Reading the interface between a minibinder and a Rieske domain protein

Our starting design is a 93-residue minibinder set against a Rieske (2Fe-2S) domain protein from Jonesia. Every structure here is computed, and the effect of each sequence change is inferred from those models rather than measured.

The target sequence is: MSLVLDTPLLSETATVCRVSDLEPGWGVAALLDWGSVALFRTVTGEVFAVDHRCACCGASVVARGIVGDRLVAGVRVPTVACPLHKHVFRLDTGECLTGAPAALPTVTVSVDGDDITIHRPSSV

The starting binder is: QPVRIYRDEQGVRFESEEFTVYIDLRPPIHAPPGGPPYGAFIELKDGERFTDDLYSEEEAYRLADRVEAIVESDDPYEALLALMAEREMELLQ

In silico complex, binder last:
Amino acid sequence: MSLVLDTPLLSETATVCRVSDLEPGWGVAALLDWGSVALFRTVTGEVFAVDHRCACCGASVVARGIVGDRLVAGVRVPTVACPLHKHVFRLDTGECLTGAPAALPTVTVSVDGDDITIHRPSSV
Amino acid sequence: QPVRIYRDEQGVRFESEEFTVYIDLRPPIHAPPGGPPYGAFIELKDGERFTDDLYSEEEAYRLADRVEAIVESDDPYEALLALMAEREMELLQ
């Protein structure tokens, strides 16, 4: 069977940590073979994954950002502020709320039991 | 121009009109086998960027001390360029 293993491949998925490893309101960085991801857990237990590289400056700092929330059309949405240039991004959509033209790419994350798995985006 | 320095348990950041240096002091929760646990980021006013891989907390603090000395020197921008060139040579080896 000639389909057994091409060269080392980019991981389609990676189980990176457990929900219990995340402290609500604090980000952690996860480095993958295809890129870097910032992970956040909200006080309500939701898990979000976004690009660790800030959309405005390119620095890999988003996991070190200031977590907060904002009312958007009457709905409280979780956010992260880049620690270097202070732009604020929605964690659910990546939209910048502070006027920058670029959105912070979101990354698909799933939770099975307590395991957090990151899914490689099709764009990479 | 003055350089602003911000320190906390997550990192050290040096900022001026001419550059930004950030040294990450907190390891990632997950990394590929053999990957570096820490890193540094340098951005110059012309948009030039450099990422350095650091393999221990000691290396991260040593780099932070070097950058602090650089920002107190006679020509911080040129000294930072020299540091970037030195580190790039080490990464190629």
């Amino acid at each position: 069977m000639s389909l057994v293993l091409d060269t080392p491949l980019l991981s389609e998925t990676a189980t990176v940590c457990r929900v219990s490893d995340l402290e609500p309101g604090w980000g952690v960085a996860a480095l993958l073979d295809w890129g870097s991801v910032a992970l956040f857990r909200t006080v309500t237990g939701e898990v979000f994954a976004v690009d660790h590289r800030c959309a405005c400056c390119g620095a890999s700092v988003v996991a070190r950002g200031i977590v907060g929330d904002r009312l958007v059309a009457g709905v409280r949405v979780p956010t992260v502020a880049c620690p270097l240039h202070k732009h604020v991004f929605r964690l659910d959509t990546g939209e910048c709320l502070t006027g920058a033209p670029a959105a912070l790419p979101t990354v698909t994350v799933s939770v099975d039991g307590d395991d957090i798995t990151i899914h490689r985006p099709s764009s990479v | 121009q003055p350089v602003r320095i911000y320190r906390d348990e997550q990192g050290v950041r040096f900022e001026s009109e001419e550059f930004t240096v950030y040294i990450d002091l907190r390891p990632p929760i997950h990394a590929p086998p053999g990957g570096p646990p820490y890193g540094a980021f340098i951005e110059l006013k012309d948009g030039e960027r450099f990422t350095d891989d650091l393999y221990s907390e000691e290396e991260a603090y040593r780099l932070a001390d070097r950058v602090e000395a650089i920002v107190e020197s006679d020509d911080p921008y040129e000294a930072l360029l020299a540091l970037m060139a030195e580190r790039e040579m080490e990464l190629l080896q």

The binder's loop from P28 to P32 lies along a target strand, with binder I29 and H30 making backbone hydrogen bonds to target A29 and L31. The binder's sheet faces the target's loops, placing Y22 against target V61 and L84, F41 against target A59, and R13 and R49 on the backbone of target P83 and C57. Binder Q10, D24 and R26 gather around target R64. Each mutant is made from the best design so far and compared with it.

What does Q10I/H30L do to binding? It is predicted to impair it. Binder Q10 lay against target R64, and H30 against target V16 and A30. Both replacements trade a polar side chain for a purely hydrophobic one, but the model cannot place this mutant reliably, and we cannot divide the blame.

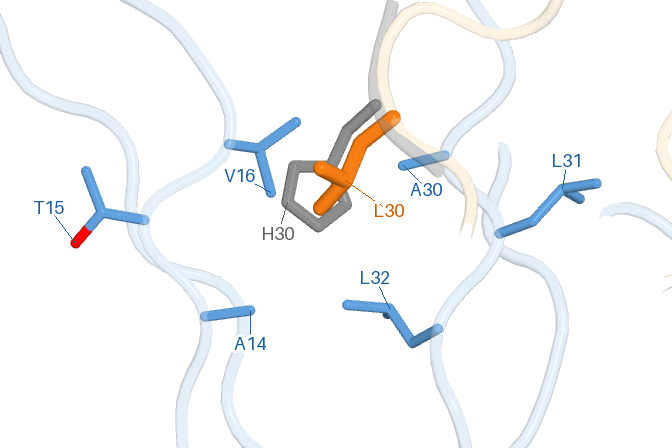
H30L is shown near target V16, A30 and L31, with the old side chain gray, the new one orange and target residues blue. Dashes in these pictures mark polar contacts in a single prediction; the text follows the consensus of the predictions, so the two can differ.

True or false: I29L binds less tightly than the best design so far? True, and by a wide predicted margin. Binder I29 nestles against target C17, V28 and A30 while its backbone pairs with target A29; with leucine, no dependable pose emerges. The two side chains are isomers, so the site probably depends on shape, with isoleucine's branch next to the backbone suiting strand-like pairing.

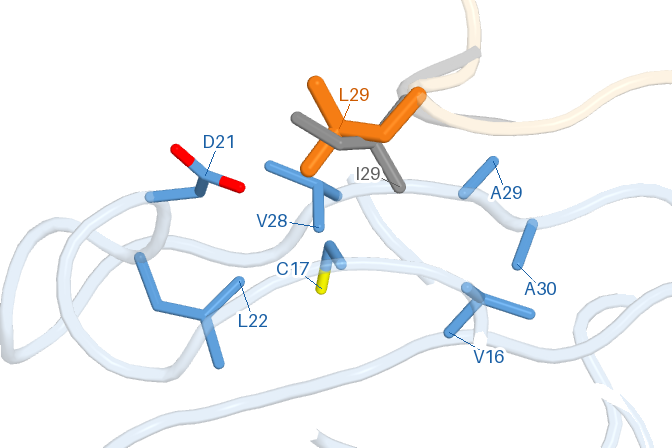
I29L is shown beside target C17, V28, A29 and A30.

Does the binder do better with Y22A/E43R? No, predicted binding is far worse. Binder Y22 covered target V61 and L84, whereas E43 only grazed target H85. The new pose is uncertain. Stripping an aromatic ring from a hydrophobic patch is a plausible cause, though the charge reversal may contribute.

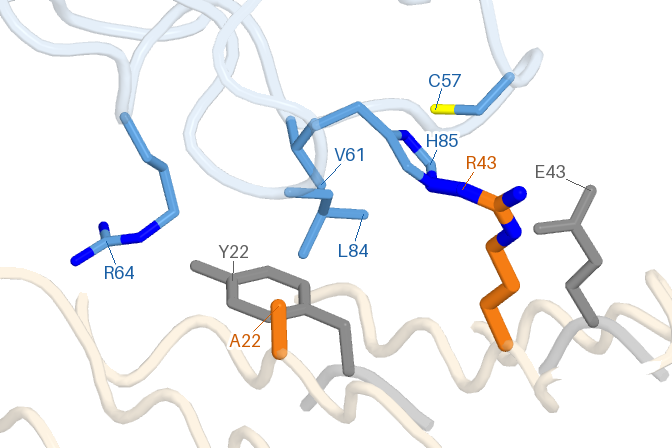
Y22A and E43R are shown with target V61, L84 and H85.

Does F41L/E43I leave binding unchanged? No, it is expected to go down. The ring of binder F41 rested on target A59, and E43 sat at the edge of target H85. Leucine may cover that surface less well, but with two replacements and no trustworthy pose, this remains a guess.

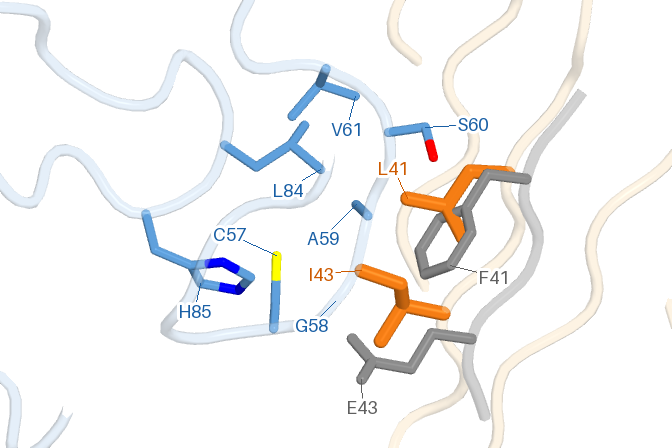
F41L and E43I are shown near target A59, L84 and H85.

What is the verdict on E15Q? Indifferent, with no real change predicted. Binder E15 had no consistent partner, while the neutral glutamine touches target L84 and hydrogen-bonds to its backbone. An added contact need not bring a gain, and we keep the starting design.

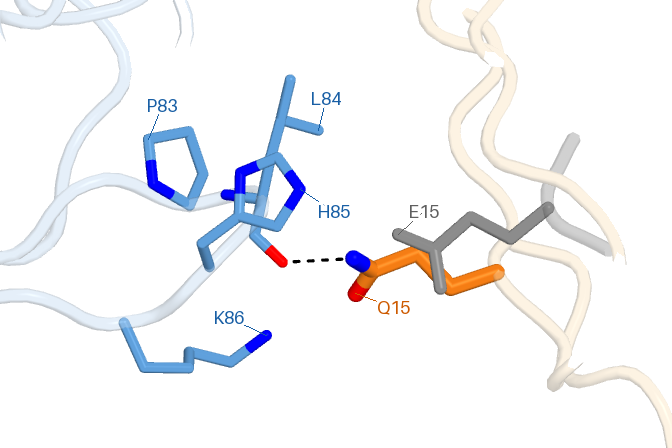
E15Q is shown beside target P83, L84 and K86.

Which way does Q10Y shift affinity? Downward, the model predicts. Binder Q10 leaned on target R64, and although aromatic rings can stack on arginine, the tyrosine mutant finds no convincing placement. This loop position may prefer a slimmer, more flexible side chain.

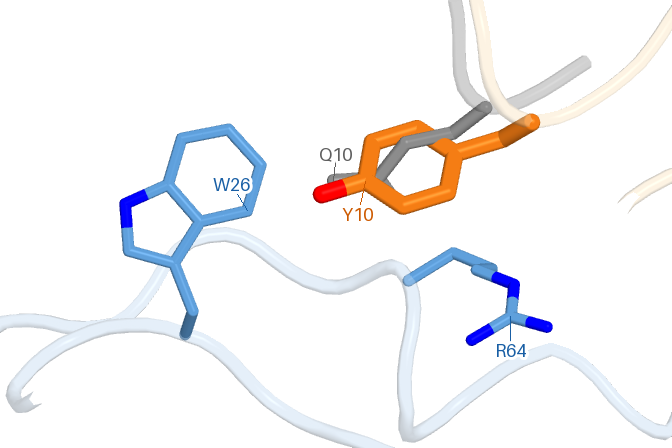
Q10Y is shown with target W26 and R64.

How does D24V/F41Y affect binding? It weakens it in the prediction. Binder V24 still touches target R64 but cannot form aspartate's salt bridge, while Y41 reaches target L84 as well as A59. Elsewhere, binder E15 pairs with target K86, and Y22 comes against target R64 as R26 stops packing there. The lost bridge may outweigh the gains, but neither replacement is tested alone.

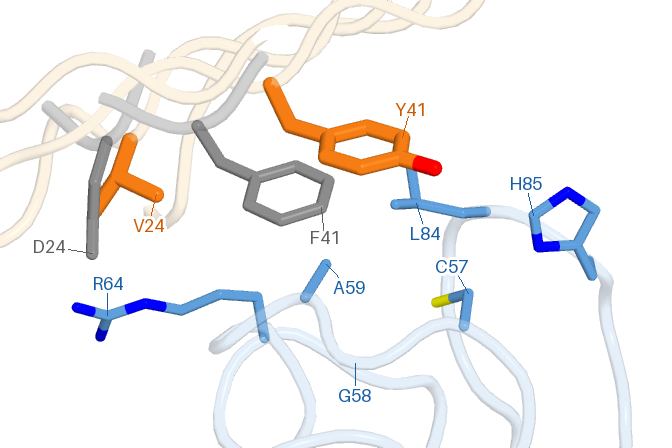
F41Y and D24V are shown with target A59, R64 and L84.

True or false: Q10F/F41I loosens the binder's hold? True, as modelled. Binder Q10 met target R64 and F41 met target A59, but the mutant's contacts are too uncertain to read. The result fits the earlier trouble with a ring at position 10, although losing the ring at 41 could also matter.

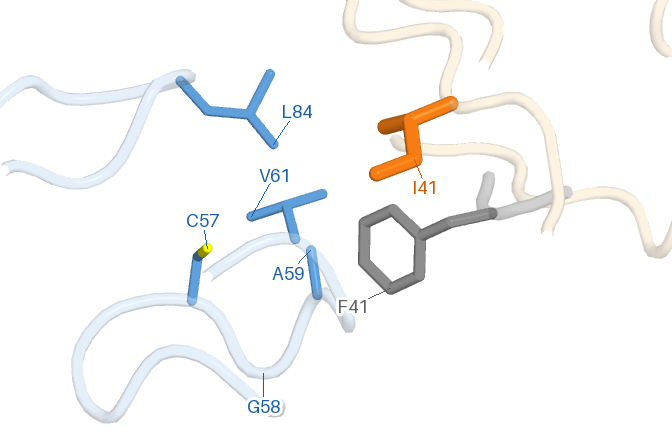
F41I is shown near target A59, V61 and L84.

Is binding better with E9D/R49E? No, it is predicted to be worse. Binder position 9 has no regular partner before or after. Binder R49 lay on target C57 and hydrogen-bonded to its backbone, whereas E49 merely brushes target C57 and H85. A carboxylate cannot donate a hydrogen bond, which makes position 49 the likelier culprit.

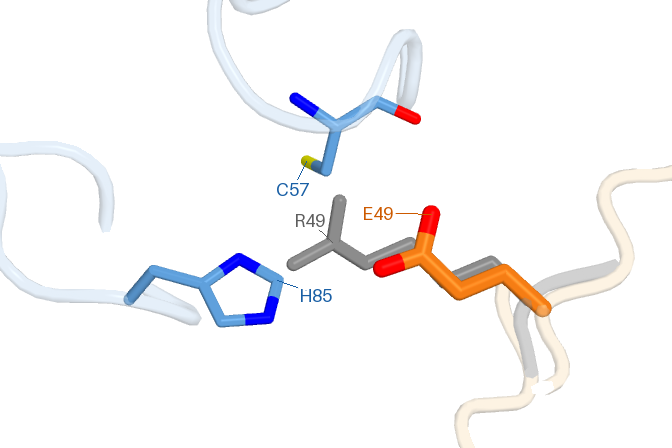
R49E is shown near target C57 and H85, with the old binder laid onto the new pose.

Does binding stay the same with A31K/T51V? No, the computed binding falls. Binder K31 rests on target L31 just as alanine did, and position 51 stays clear of the target either way. The contacts do not explain this loss.

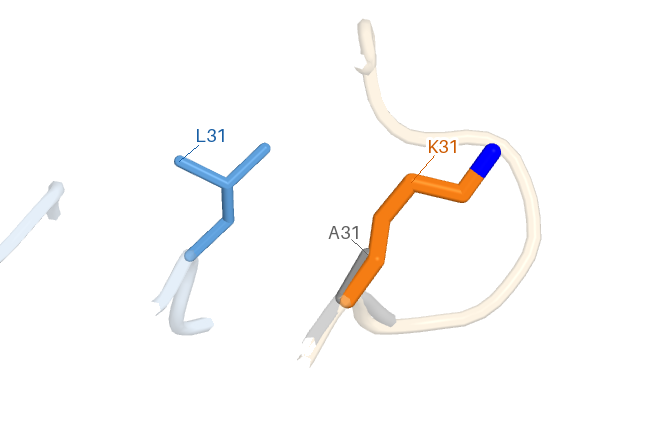
A31K is shown against target L31.

How should we judge P27I? Unfavorably, with weaker binding predicted. Binder P27 hardly reaches target R64, yet its replacement leaves the docking in doubt. Proline restricts the backbone, so it may help shape the loop that runs along the target strand.

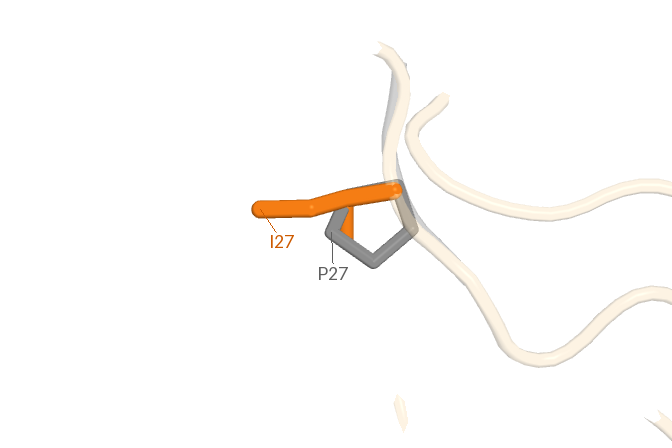
P27I is shown with no target residue close enough to be drawn.

Where does R26Q/A31P send affinity? Sharply downward, by prediction. Binder R26 held target R64 through packing and a backbone hydrogen bond, and A31 touched target L31. No reliable pose remains. Proline might distort the backbone beside the paired stretch of loop, but its effect cannot be separated from the glutamine's.

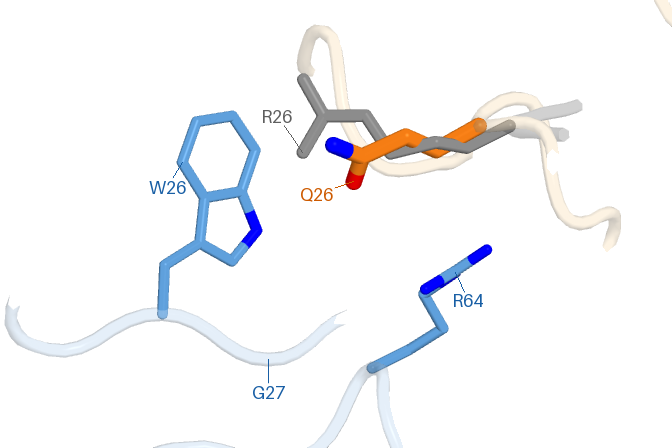
R26Q is shown with target W26, G27 and R64.

What happens to binding with H30Y/F41A? It is expected to suffer. Binder H30, which lay against target V16 and A30, grows larger, while F41 loses the ring that covered target A59. The model settles on no clear arrangement, and either crowding or lost packing could be responsible.

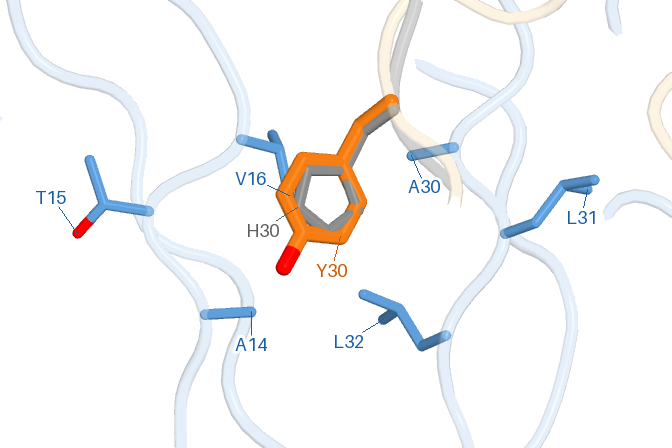
H30Y is shown near target V16, A30 and L31.

True or false: R26E binds less tightly? False, it is predicted to bind more tightly. Binder E26 keeps the backbone hydrogen bond to target R64, though it no longer packs there. Binder Q10 gains a hydrogen bond to the backbone of target G27, Y22 meets target R64, and H30 slips off target A30. No salt bridge appears, but swapping a positive charge for a negative one beside arginine plausibly helps. This becomes the best design so far.

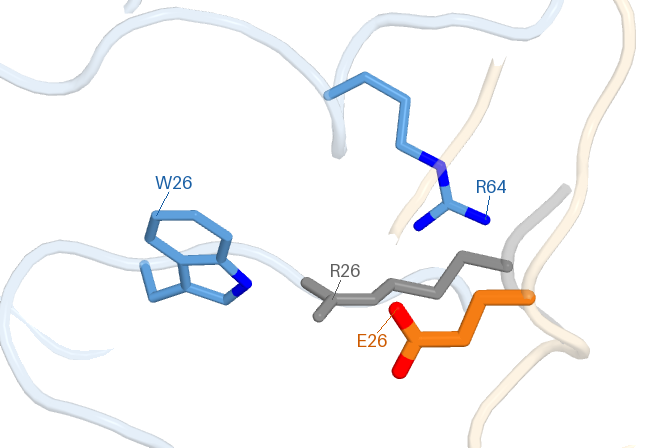
R26E is shown beside target W26 and R64.

Does adding H30N/R49F improve binding? No, the prediction is worse. Binder N30 still touches target V16 and hydrogen-bonds to the backbone of target L31, but the backbone-to-backbone bond is gone. Binder F49 only skims target C57 and cannot supply arginine's hydrogen bond. The loop also shifts, with binder P28 and I29 gaining contact with target A30 as A31 and P32 leave target L31. Either site could account for the loss.

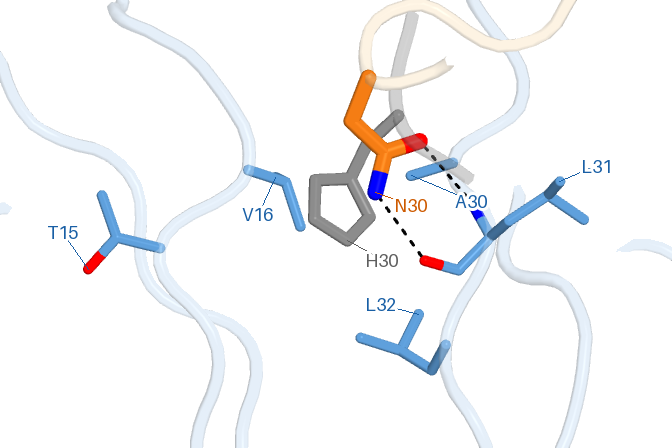
H30N is shown with target V16, A30 and L31.

Is binding unchanged by H30Q? No, it drops steeply in the model. Binder H30 packed against target V16 and hydrogen-bonded to target L31, and the glutamine mutant has no credible pose. Polarity alone seems insufficient, and histidine's compact, flat ring may be what fits.

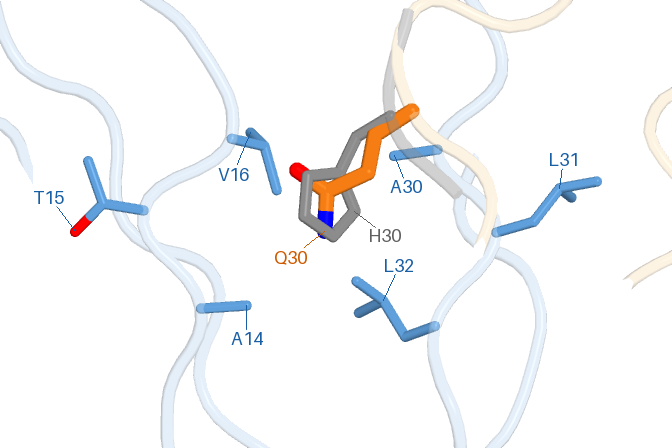
H30Q is shown near target V16, A30 and L31.

What should we make of E43G? It makes no real difference to predicted binding. In the best design so far, binder E43 hydrogen-bonds to target H85. Glycine gives that up, and binder Q10 loses its bond to target G27, so both bonds appear dispensable here. The replacement is not carried forward.

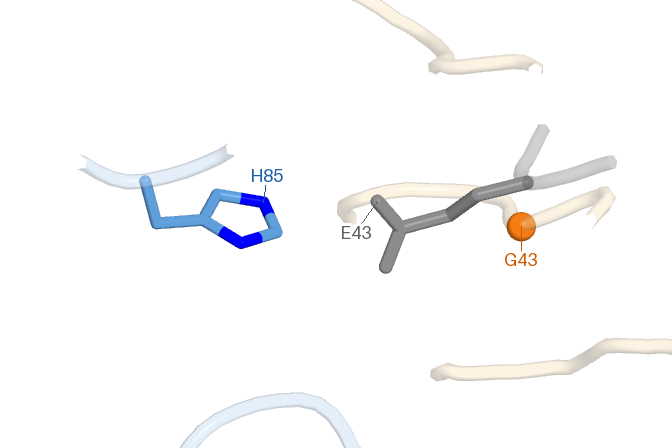
E43G is shown beside target H85.

In which direction does R49Q/T51Q move affinity? Upward, according to the prediction. Binder Q49 no longer packs on target C57 but preserves the hydrogen bond to its backbone, which glutamate and phenylalanine did not. Binder Q51, longer than threonine, just reaches target G58, A59 and S60. Amides suit exposed backbone, though the credit belongs to the pair. Both join R26E in the best design so far.

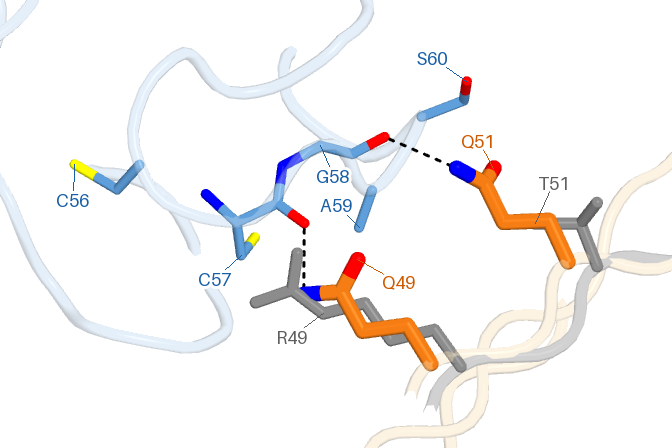
R49Q and T51Q are shown with target C57, G58, A59 and S60.

What does R13I/A82E do to binding? It is predicted to enhance it. Binder I13 retains arginine's contact with target L84, gives up the hydrogen bond to the backbone of target P83, and removes a positive charge near target K86. Binder position 82, on a helix, stays off the interface. Around target R64, binder D8 gains a salt bridge as D24 loses one and E26 loses its backbone bond, and Y22 leaves target L84. Relief of repulsion is a reasonable but untested explanation, and both replacements are kept.

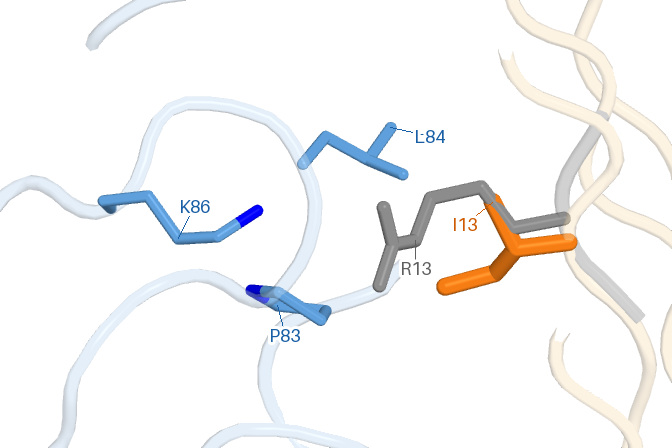
R13I is shown beside target P83, L84 and K86.

The overall best design carries R13I/R26E/R49Q/T51Q/A82E. It is predicted to bind far better than the start, with a confidently modelled interface.

Its sequence is: QPVRIYRDEQGVIFESEEFTVYIDLEPPIHAPPGGPPYGAFIELKDGEQFQDDLYSEEEAYRLADRVEAIVESDDPYEALLELMAEREMELLQ

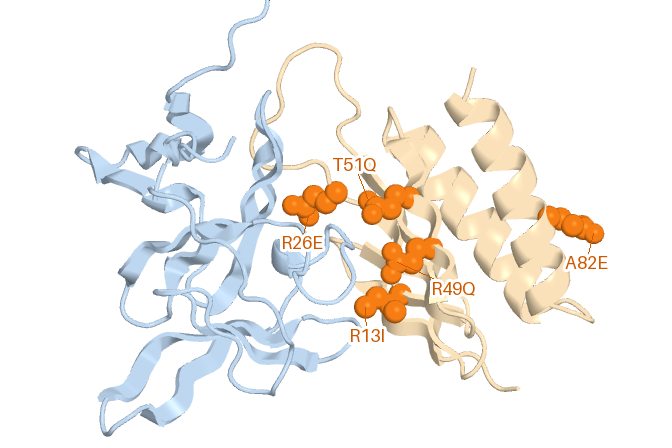
The whole final complex is shown with the target pale blue, the binder pale orange and the side chains that differ from the start as orange spheres.

So what does this target want? The predictions favor a binder loop paired with the target strand from A29 to L31, keeping proline at binder position 27, isoleucine at 29 and histidine at 30. Even similar substitutes at 29 and 30 fare badly. Binder P28, A31 and P32 complete the cover over target L31.

On the sheet, the favored design has a hydrophobic I13 against target L84 and aromatic Y22 and F41 over target V61, A59 and L84, although these positions were only changed alongside others. Glutamines at binder positions 49 and 51 hydrogen-bond to the backbone of target C57 and G58, while positions 15 and 43 appear more forgiving.

Around target R64, the predictions favor acidic and polar binder residues: D8 for the salt bridge, Q10 and Y22 for hydrogen bonds, and glutamate at 26. They argue against bulky or hydrophobic replacements at binder position 10, side chains that cannot donate a hydrogen bond at 49, and positive charge beside target R64 and probably K86.